# A nanobody against a rhodanese-like protein from Tahibacter

A glutamine near the end of a helix marked the site on this target, a rhodanese-like domain-containing protein from Tahibacter. The surrounding surface mixed alanines and other nonpolar residues with exposed backbone and scattered charges.

Target sequence: MSLRARSVLAFATFAIGGLAAVAGSSQPPLAGDEVAAVDLAGWLRERREKLCVLDARSADAFDAGHLPGARRLADSAASDDGDTVVVYADRDVDAGVADALRRQSAARVLRLHGGLRAWNDEVLFPVLRGDASAGQRQRFEARAALSRYFGGTPRQLDPGEAAGRTRSRRGC

Starting nanobody: EVQLVESGGGLVQAGESLRLSCAASGSIANALIAGWYRQPPGKQREGVAAILAGVVLNYAESVKGRFAISKANAKNTVYLQMNSLRPEDTAVYYCKVVLNGREYWGQGTQVTVSS

Backbone model:
Amino acid sequence: MSLRARSVLAFATFAIGGLAAVAGSSQPPLAGDEVAAVDLAGWLRERREKLCVLDARSADAFDAGHLPGARRLADSAASDDGDTVVVYADRDVDAGVADALRRQSAARVLRLHGGLRAWNDEVLFPVLRGDASAGQRQRFEARAALSRYFGGTPRQLDPGEAAGRTRSRRGC
Amino acid sequence: EVQLVESGGGLVQAGESLRLSCAASGSIANALIAGWYRQPPGKQREGVAAILAGVVLNYAESVKGRFAISKANAKNTVYLQMNSLRPEDTAVYYCKVVLNGREYWGQGTQVTVSS
């Protein structure tokens, strides 16, 4: 995991905390206080300073597998020092958790859109369908690089192979 | 500044119940974290049950279905109801509250479960 952690700050300015909409189809994907899993993965790979990732799940869930560098919210010290806090659960986190964090800290509090499931599906185990367009292949290649960095397994399906077979989550 | 005082620990037989109380010296209605943690003999402190942001209940798998955490804001008290106690529940139990950017711990109360 930490073997790839030599980068200094070359964090690209991205225009905002949101994601670019998929061309020709859809709407902005995220609320202003959310971050996509692939963007969080980029921040973690770049070792963005003063980023704190908090897991709102139980100790047993955390021990079974968690985001890289995450700490349990239940074990947090009140004196944590960060400019940005990302909180997550198995799926979307309860809005009350994010609100409570904002009352305790001046940090920018973001929620991981789709939680650990999105991390697993989009970062660790992205899947490219056999009938994917060139654009889909290009986006997949970027996700595959993140997947390999974090110890996941990107998968490219043959034509006709069913998508959606998922591996069980296996942490660390 | 908040002080926490635990009570309700003791020696019991396996299968029995105990109720731990954590009385706070001030309001805990807005606590980010209110929880119970335990340190078994010779082991590190581990989480048992917590209320996160007043809404999310976290339990250790080993106590799920047997223990219940609650918070009575009108009484500034956090409770842990412990049913069907087992010898492996033997530990010093600690209350923790995170409030206004500060972390507060109680002194701990011993729970001993004999077979």

Numbering runs sequentially along each chain, without an antibody scheme. Every structure and effect described here was computed rather than measured.

That glutamine, target Q104, initially met binder L32 in CDR1 and the backbone of binder N100 and G101 in CDR3. Binder I33 and L52 lay against target A74. Each trial mutated the best design so far, called the parent.

## Trial 1: N58E

The predicted verdict on N58E was weaker binding. In CDR2, the asparagine had rested against target S58. With the longer, charged glutamate, the binder could not be placed reliably, leaving the cause uncertain.

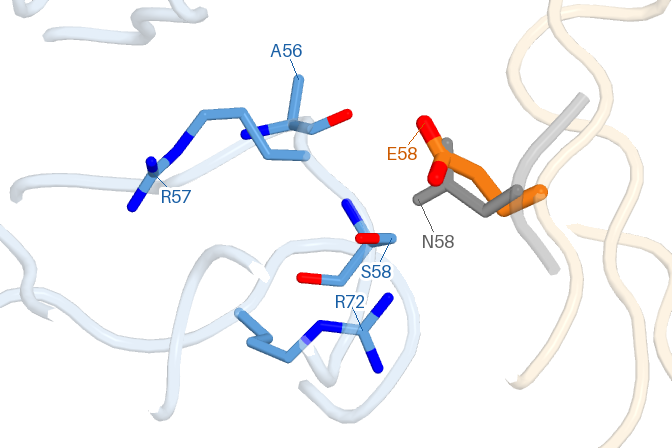
N58E, with the old side chain gray, the new one orange, and target A56, R57, S58 and R72 blue. These views use one predicted model apiece and draw its polar contacts as dashes; the text counts only contacts that most of the models share.

## Trial 2: L52P and G101E

Modelling suggested that L52P with G101E greatly loosened binding. Binder L52 in CDR2 had covered target A56, L73 and A74, while G101 had hydrogen-bonded through its backbone to target Q104. No dependable arrangement emerged. Proline may have disrupted the nonpolar packing, but neither mutation was tested alone.

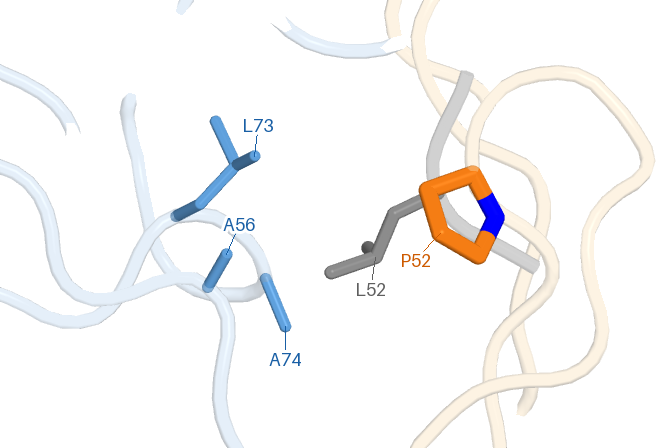
L52P overlaid on the parent's pose, beside target A56, L73 and A74.

## Trial 3: A29S

With A29S, predicted binding improved, and the variant became the parent. Neither side chain at this CDR1 position kept steady contact with the target, so the contacts did not explain the gain.

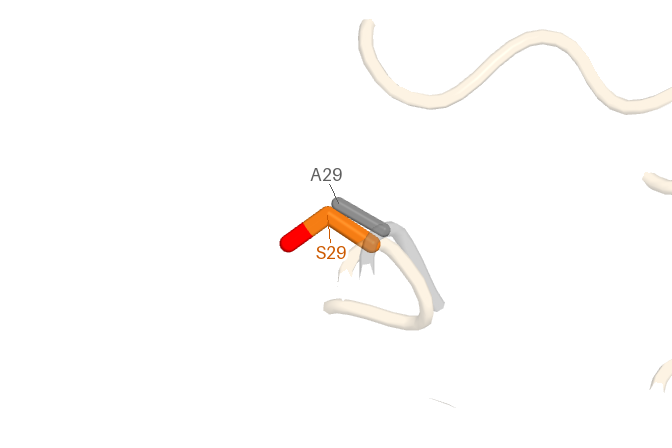
A29S, with no target residue near enough to draw.

## Trial 4: L32M and I33V

Put simply, L32M with I33V was expected to make the binder stick far less tightly. The leucine had nestled against target A100, L101 and Q104, and the isoleucine against A74. The variant's placement was uncertain. Both replacements were nonpolar, suggesting that shape mattered at one position or both.

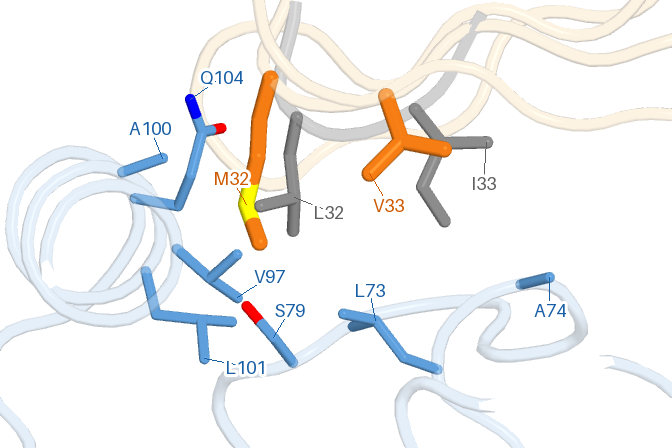
L32M and I33V overlaid on the parent's pose, near target A74, A100, L101 and Q104.

## Trial 5: V98I and E103A

The computed consequence of V98I with E103A was a large loss of binding. In the parent's CDR3, V98 had no stable target contact and E103 only grazed target S76. These sparse contacts did not explain the loss, and the variant gave no trustworthy complex to inspect.

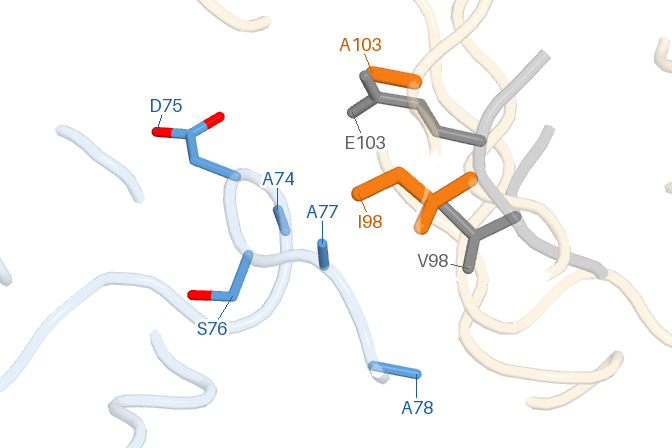
V98I and E103A beside target A74 through A78.

## Trial 6: V56R and L99Q

For V56R with L99Q, the predicted verdict was stronger binding, and both were carried forward. In CDR2, V56 had merely brushed target A56 and V97. Arginine lay against A56, hydrogen-bonded to its backbone and formed a salt bridge with target D94. Binder position 99 in CDR3 only skimmed target Q104 before and after. The new charge pair was therefore the likelier explanation, although this trial did not separate the mutations.

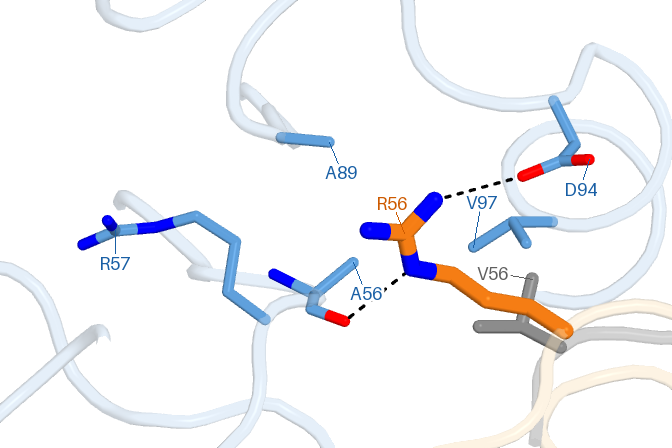
V56R among target A56, R57, A89, D94 and V97.

## Trial 7: R56W and N58D

The model suggested that R56W with N58D loosened binding sharply. Tryptophan removed the positive charge facing target D94. Aspartate replaced an amide that, in this parent, touched target S58 and hydrogen-bonded to target R72 and the A56 backbone. Either change could have hurt, and no reliable pose showed which.

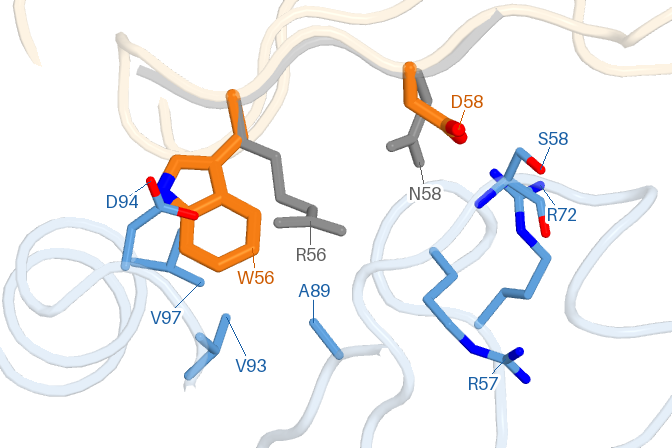
R56W and N58D overlaid on the parent's pose, near target S58, R72, D94 and V97.

## Trial 8: E103T

With E103T, computed binding improved, giving a new parent. The glutamate had leaned on target A77, whereas threonine hydrogen-bonded to the backbone of target A78. A short side chain bearing a hydroxyl plausibly suited this loop, whose alanines offer polar partners only through their backbone.

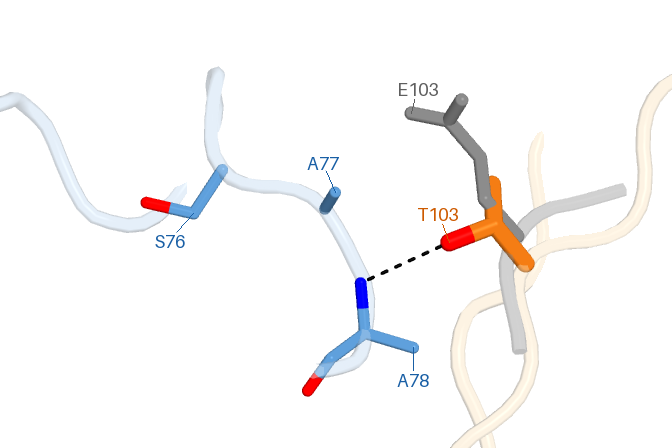
E103T beside target S76, A77 and A78.

## Trial 9: N58E and V98Y

N58E with V98Y was predicted to make the binder hold far less tightly, and its position on the target became unclear. Binder N58 had hydrogen-bonded to target R72 and the A56 backbone, while V98 had touched target A78. Tyrosine may have crowded that loop. Also, every variant with an acid at 58 had lost ground, perhaps because a carboxylate cannot donate hydrogen bonds as asparagine can.

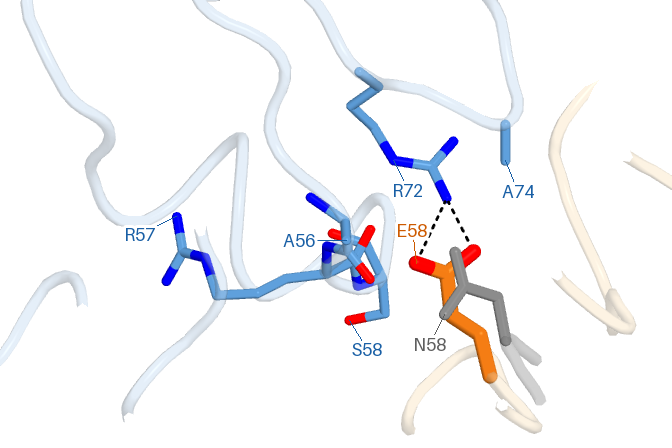
N58E near target A56, S58, R72 and A74.

## Trial 10: I33L

The modelled consequence of I33L was a large loss of binding. Isoleucine had contacted target L73 and A74, but leucine reached only A74. Elsewhere, binder R56 lost its packing against target A56 and its salt bridge to D94, and binder N58 lost its bond to target R72. Moving a side-chain branch apparently changed how CDR2 sat as well.

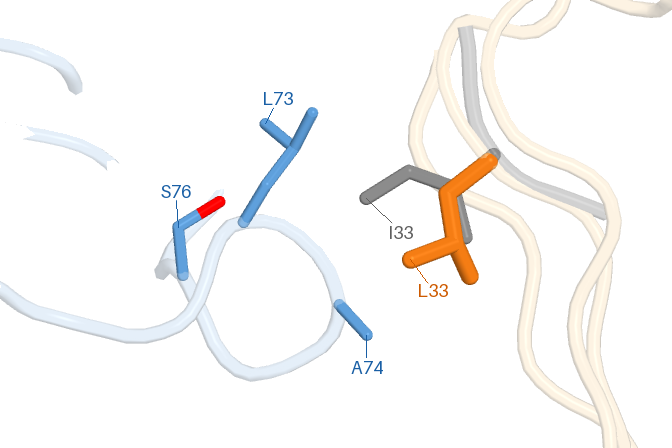
I33L beside target L73, A74 and S76.

## Trial 11: A53G and G101R

The computed verdict on A53G with G101R was improved binding, and both entered the parent. In CDR2, A53 had pressed against target V97, whereas glycine only brushed G96, V97 and A100. Binder V55 gained contact with target G96, and binder R56 gained packing against target D94 and V97, as though removing a methyl group let the loop settle. Binder R101 kept the backbone bond to target Q104, packed against it and bonded to its backbone. This trial alone could not divide the credit.

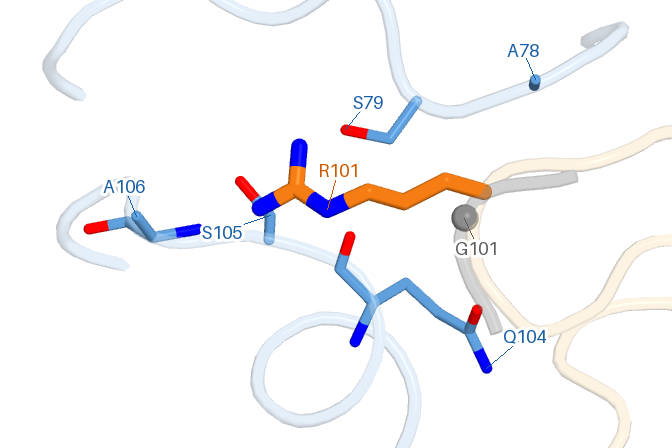
G101R near target A78, S79, Q104, S105 and A106.

## Trial 12: N30Q and R101L

The modelled complex suggested that N30Q with R101L left binding about the same, so the parent stayed. In CDR1, N30 had scarcely reached target R103 and Q104. Glutamine packed against and hydrogen-bonded to R103, and its backbone bonded to Q104. Binder L101 lost arginine's bond to the target Q104 backbone but kept the other contacts. The effects may have been small or may have cancelled.

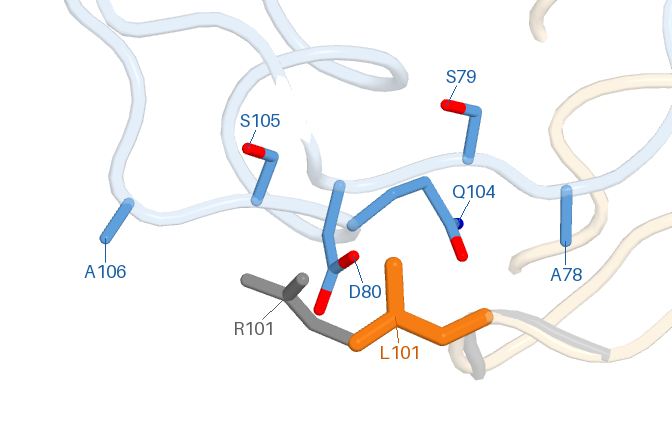
R101L near target S79, D80, Q104 and S105.

## Trial 13: R56F

With R56F, predicted binding deteriorated greatly. Phenylalanine still lay against target A56 but lost the hydrogen bond to its backbone, the D94 salt bridge, and the packing against D94 and V97. An aromatic ring apparently could not replace arginine's reach and polar tip.

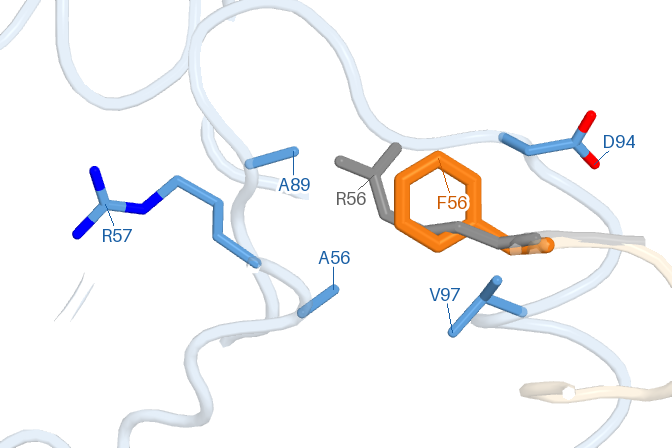
R56F among target A56, D94 and V97.

## Trial 14: R101G

Reverting with R101G was expected to leave the binder sticking much as before, and the parent kept arginine. Glycine retained only the bond from its own backbone to target Q104. Arginine's extra contacts thus seemed dispensable, pointing to A53G as the source of the gain in trial 11.

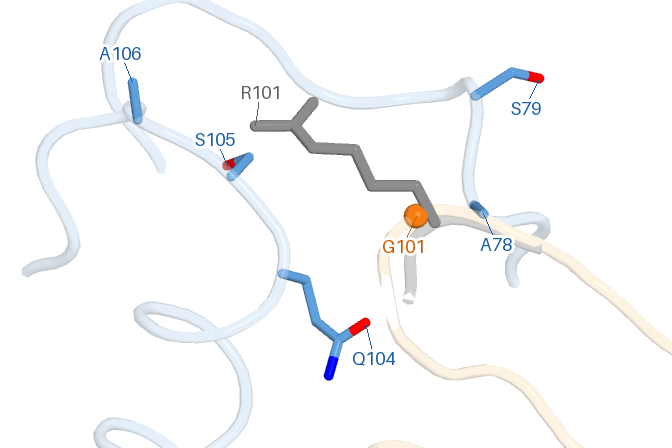
R101G near target A78, S79 and Q104.

## Trial 15: L52Y and V55T

The predicted consequence of L52Y with V55T was a large loss of binding, with no well-defined complex. Binder L52 had fitted against target A56, L73 and A74, and V55 against target D94 and G96. Both variants lacking L52 had now fared poorly, consistent with a snug leucine site, although each carried a second mutation.

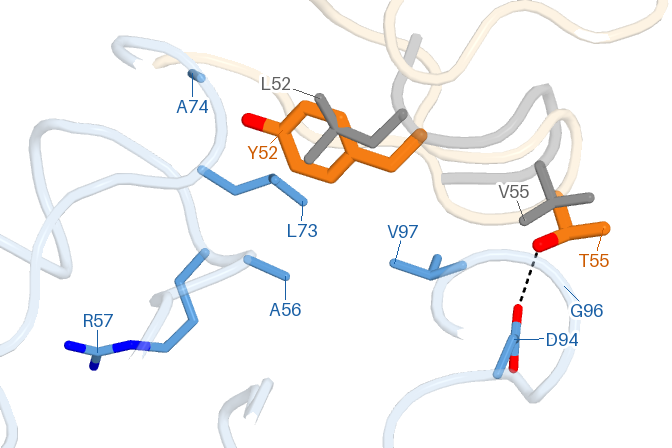
L52Y and V55T near target A56, L73, A74, D94 and G96.

## Trial 16: I33V and R56L

For I33V with R56L, the modelled verdict was much weaker binding. Valine, like leucine at 33, kept target A74 but lost L73. Binder L56 touched target A56 and V97 without arginine's hydrogen bond or salt bridge. A new contact between binder N58 and target R57 evidently did not compensate.

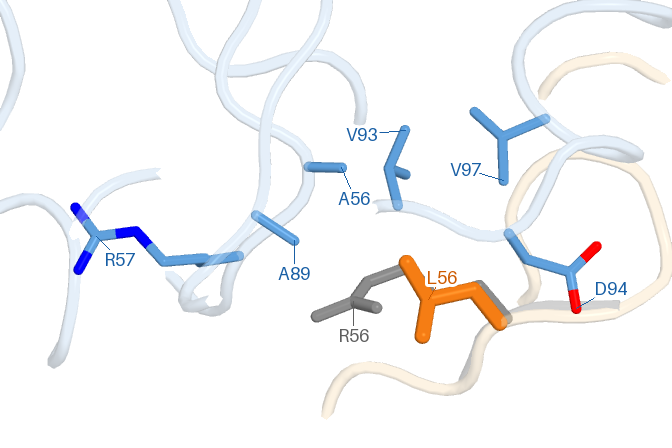
R56L among target A56, V93, D94 and V97.

## Trial 17: R56M

The model suggested that R56M loosened binding. Methionine preserved packing against target A56 and V97 but lost the bond to the A56 backbone and the contacts with D94. Its flexible chain may have mimicked arginine better than phenylalanine had, which would fit the smaller loss.

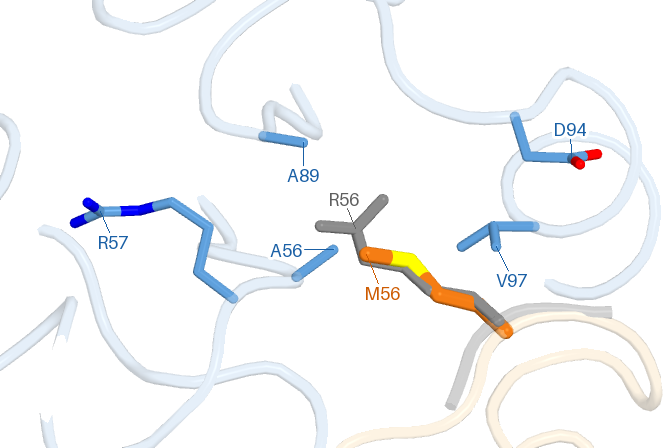
R56M among target A56, D94 and V97.

## The resulting design

The best design came from trial 11 and carried A29S, A53G, V56R, L99Q, G101R and E103T. Its interface was modelled with confidence, and its predicted binding was far better than at the start.

Final sequence: EVQLVESGGGLVQAGESLRLSCAASGSISNALIAGWYRQPPGKQREGVAAILGGVRLNYAESVKGRFAISKANAKNTVYLQMNSLRPEDTAVYYCKVVQNRRTYWGQGTQVTVSS

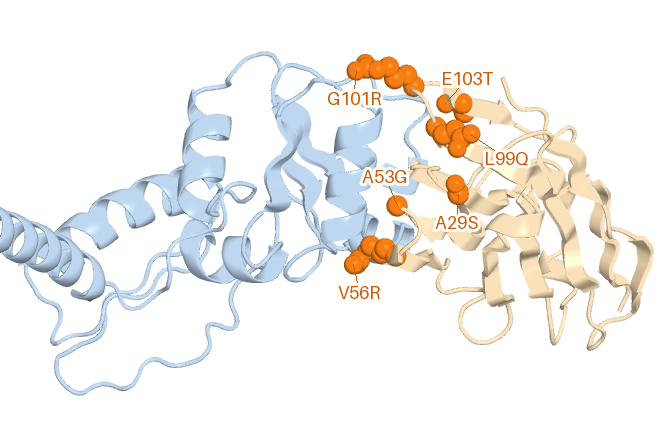
The final complex, with the target pale blue, the binder pale orange and side chains differing from the start as orange spheres.

## What this target wants from a binder

The predictions favored a closely fitted nonpolar center, with binder I33 and L52 against target L73 and A74, and binder L32 against target L73, A100, L101 and Q104. Of these, only I33 was tested alone.

Around that center they favored arginine at binder 56 facing target D94, a neutral amide at 58, glycine at 53, and threonine at 103 bonding to the target A78 backbone. Binder position 101 held target Q104 through its backbone and tolerated different side chains. Binder Y37, K96 and N100 also supplied hydrogen bonds but were never varied.

The predictions argued against uncharged replacements at 56, acids at 58 and even conservative reshaping at 33, and more tentatively against proline or tyrosine at 52 and larger side chains at 98.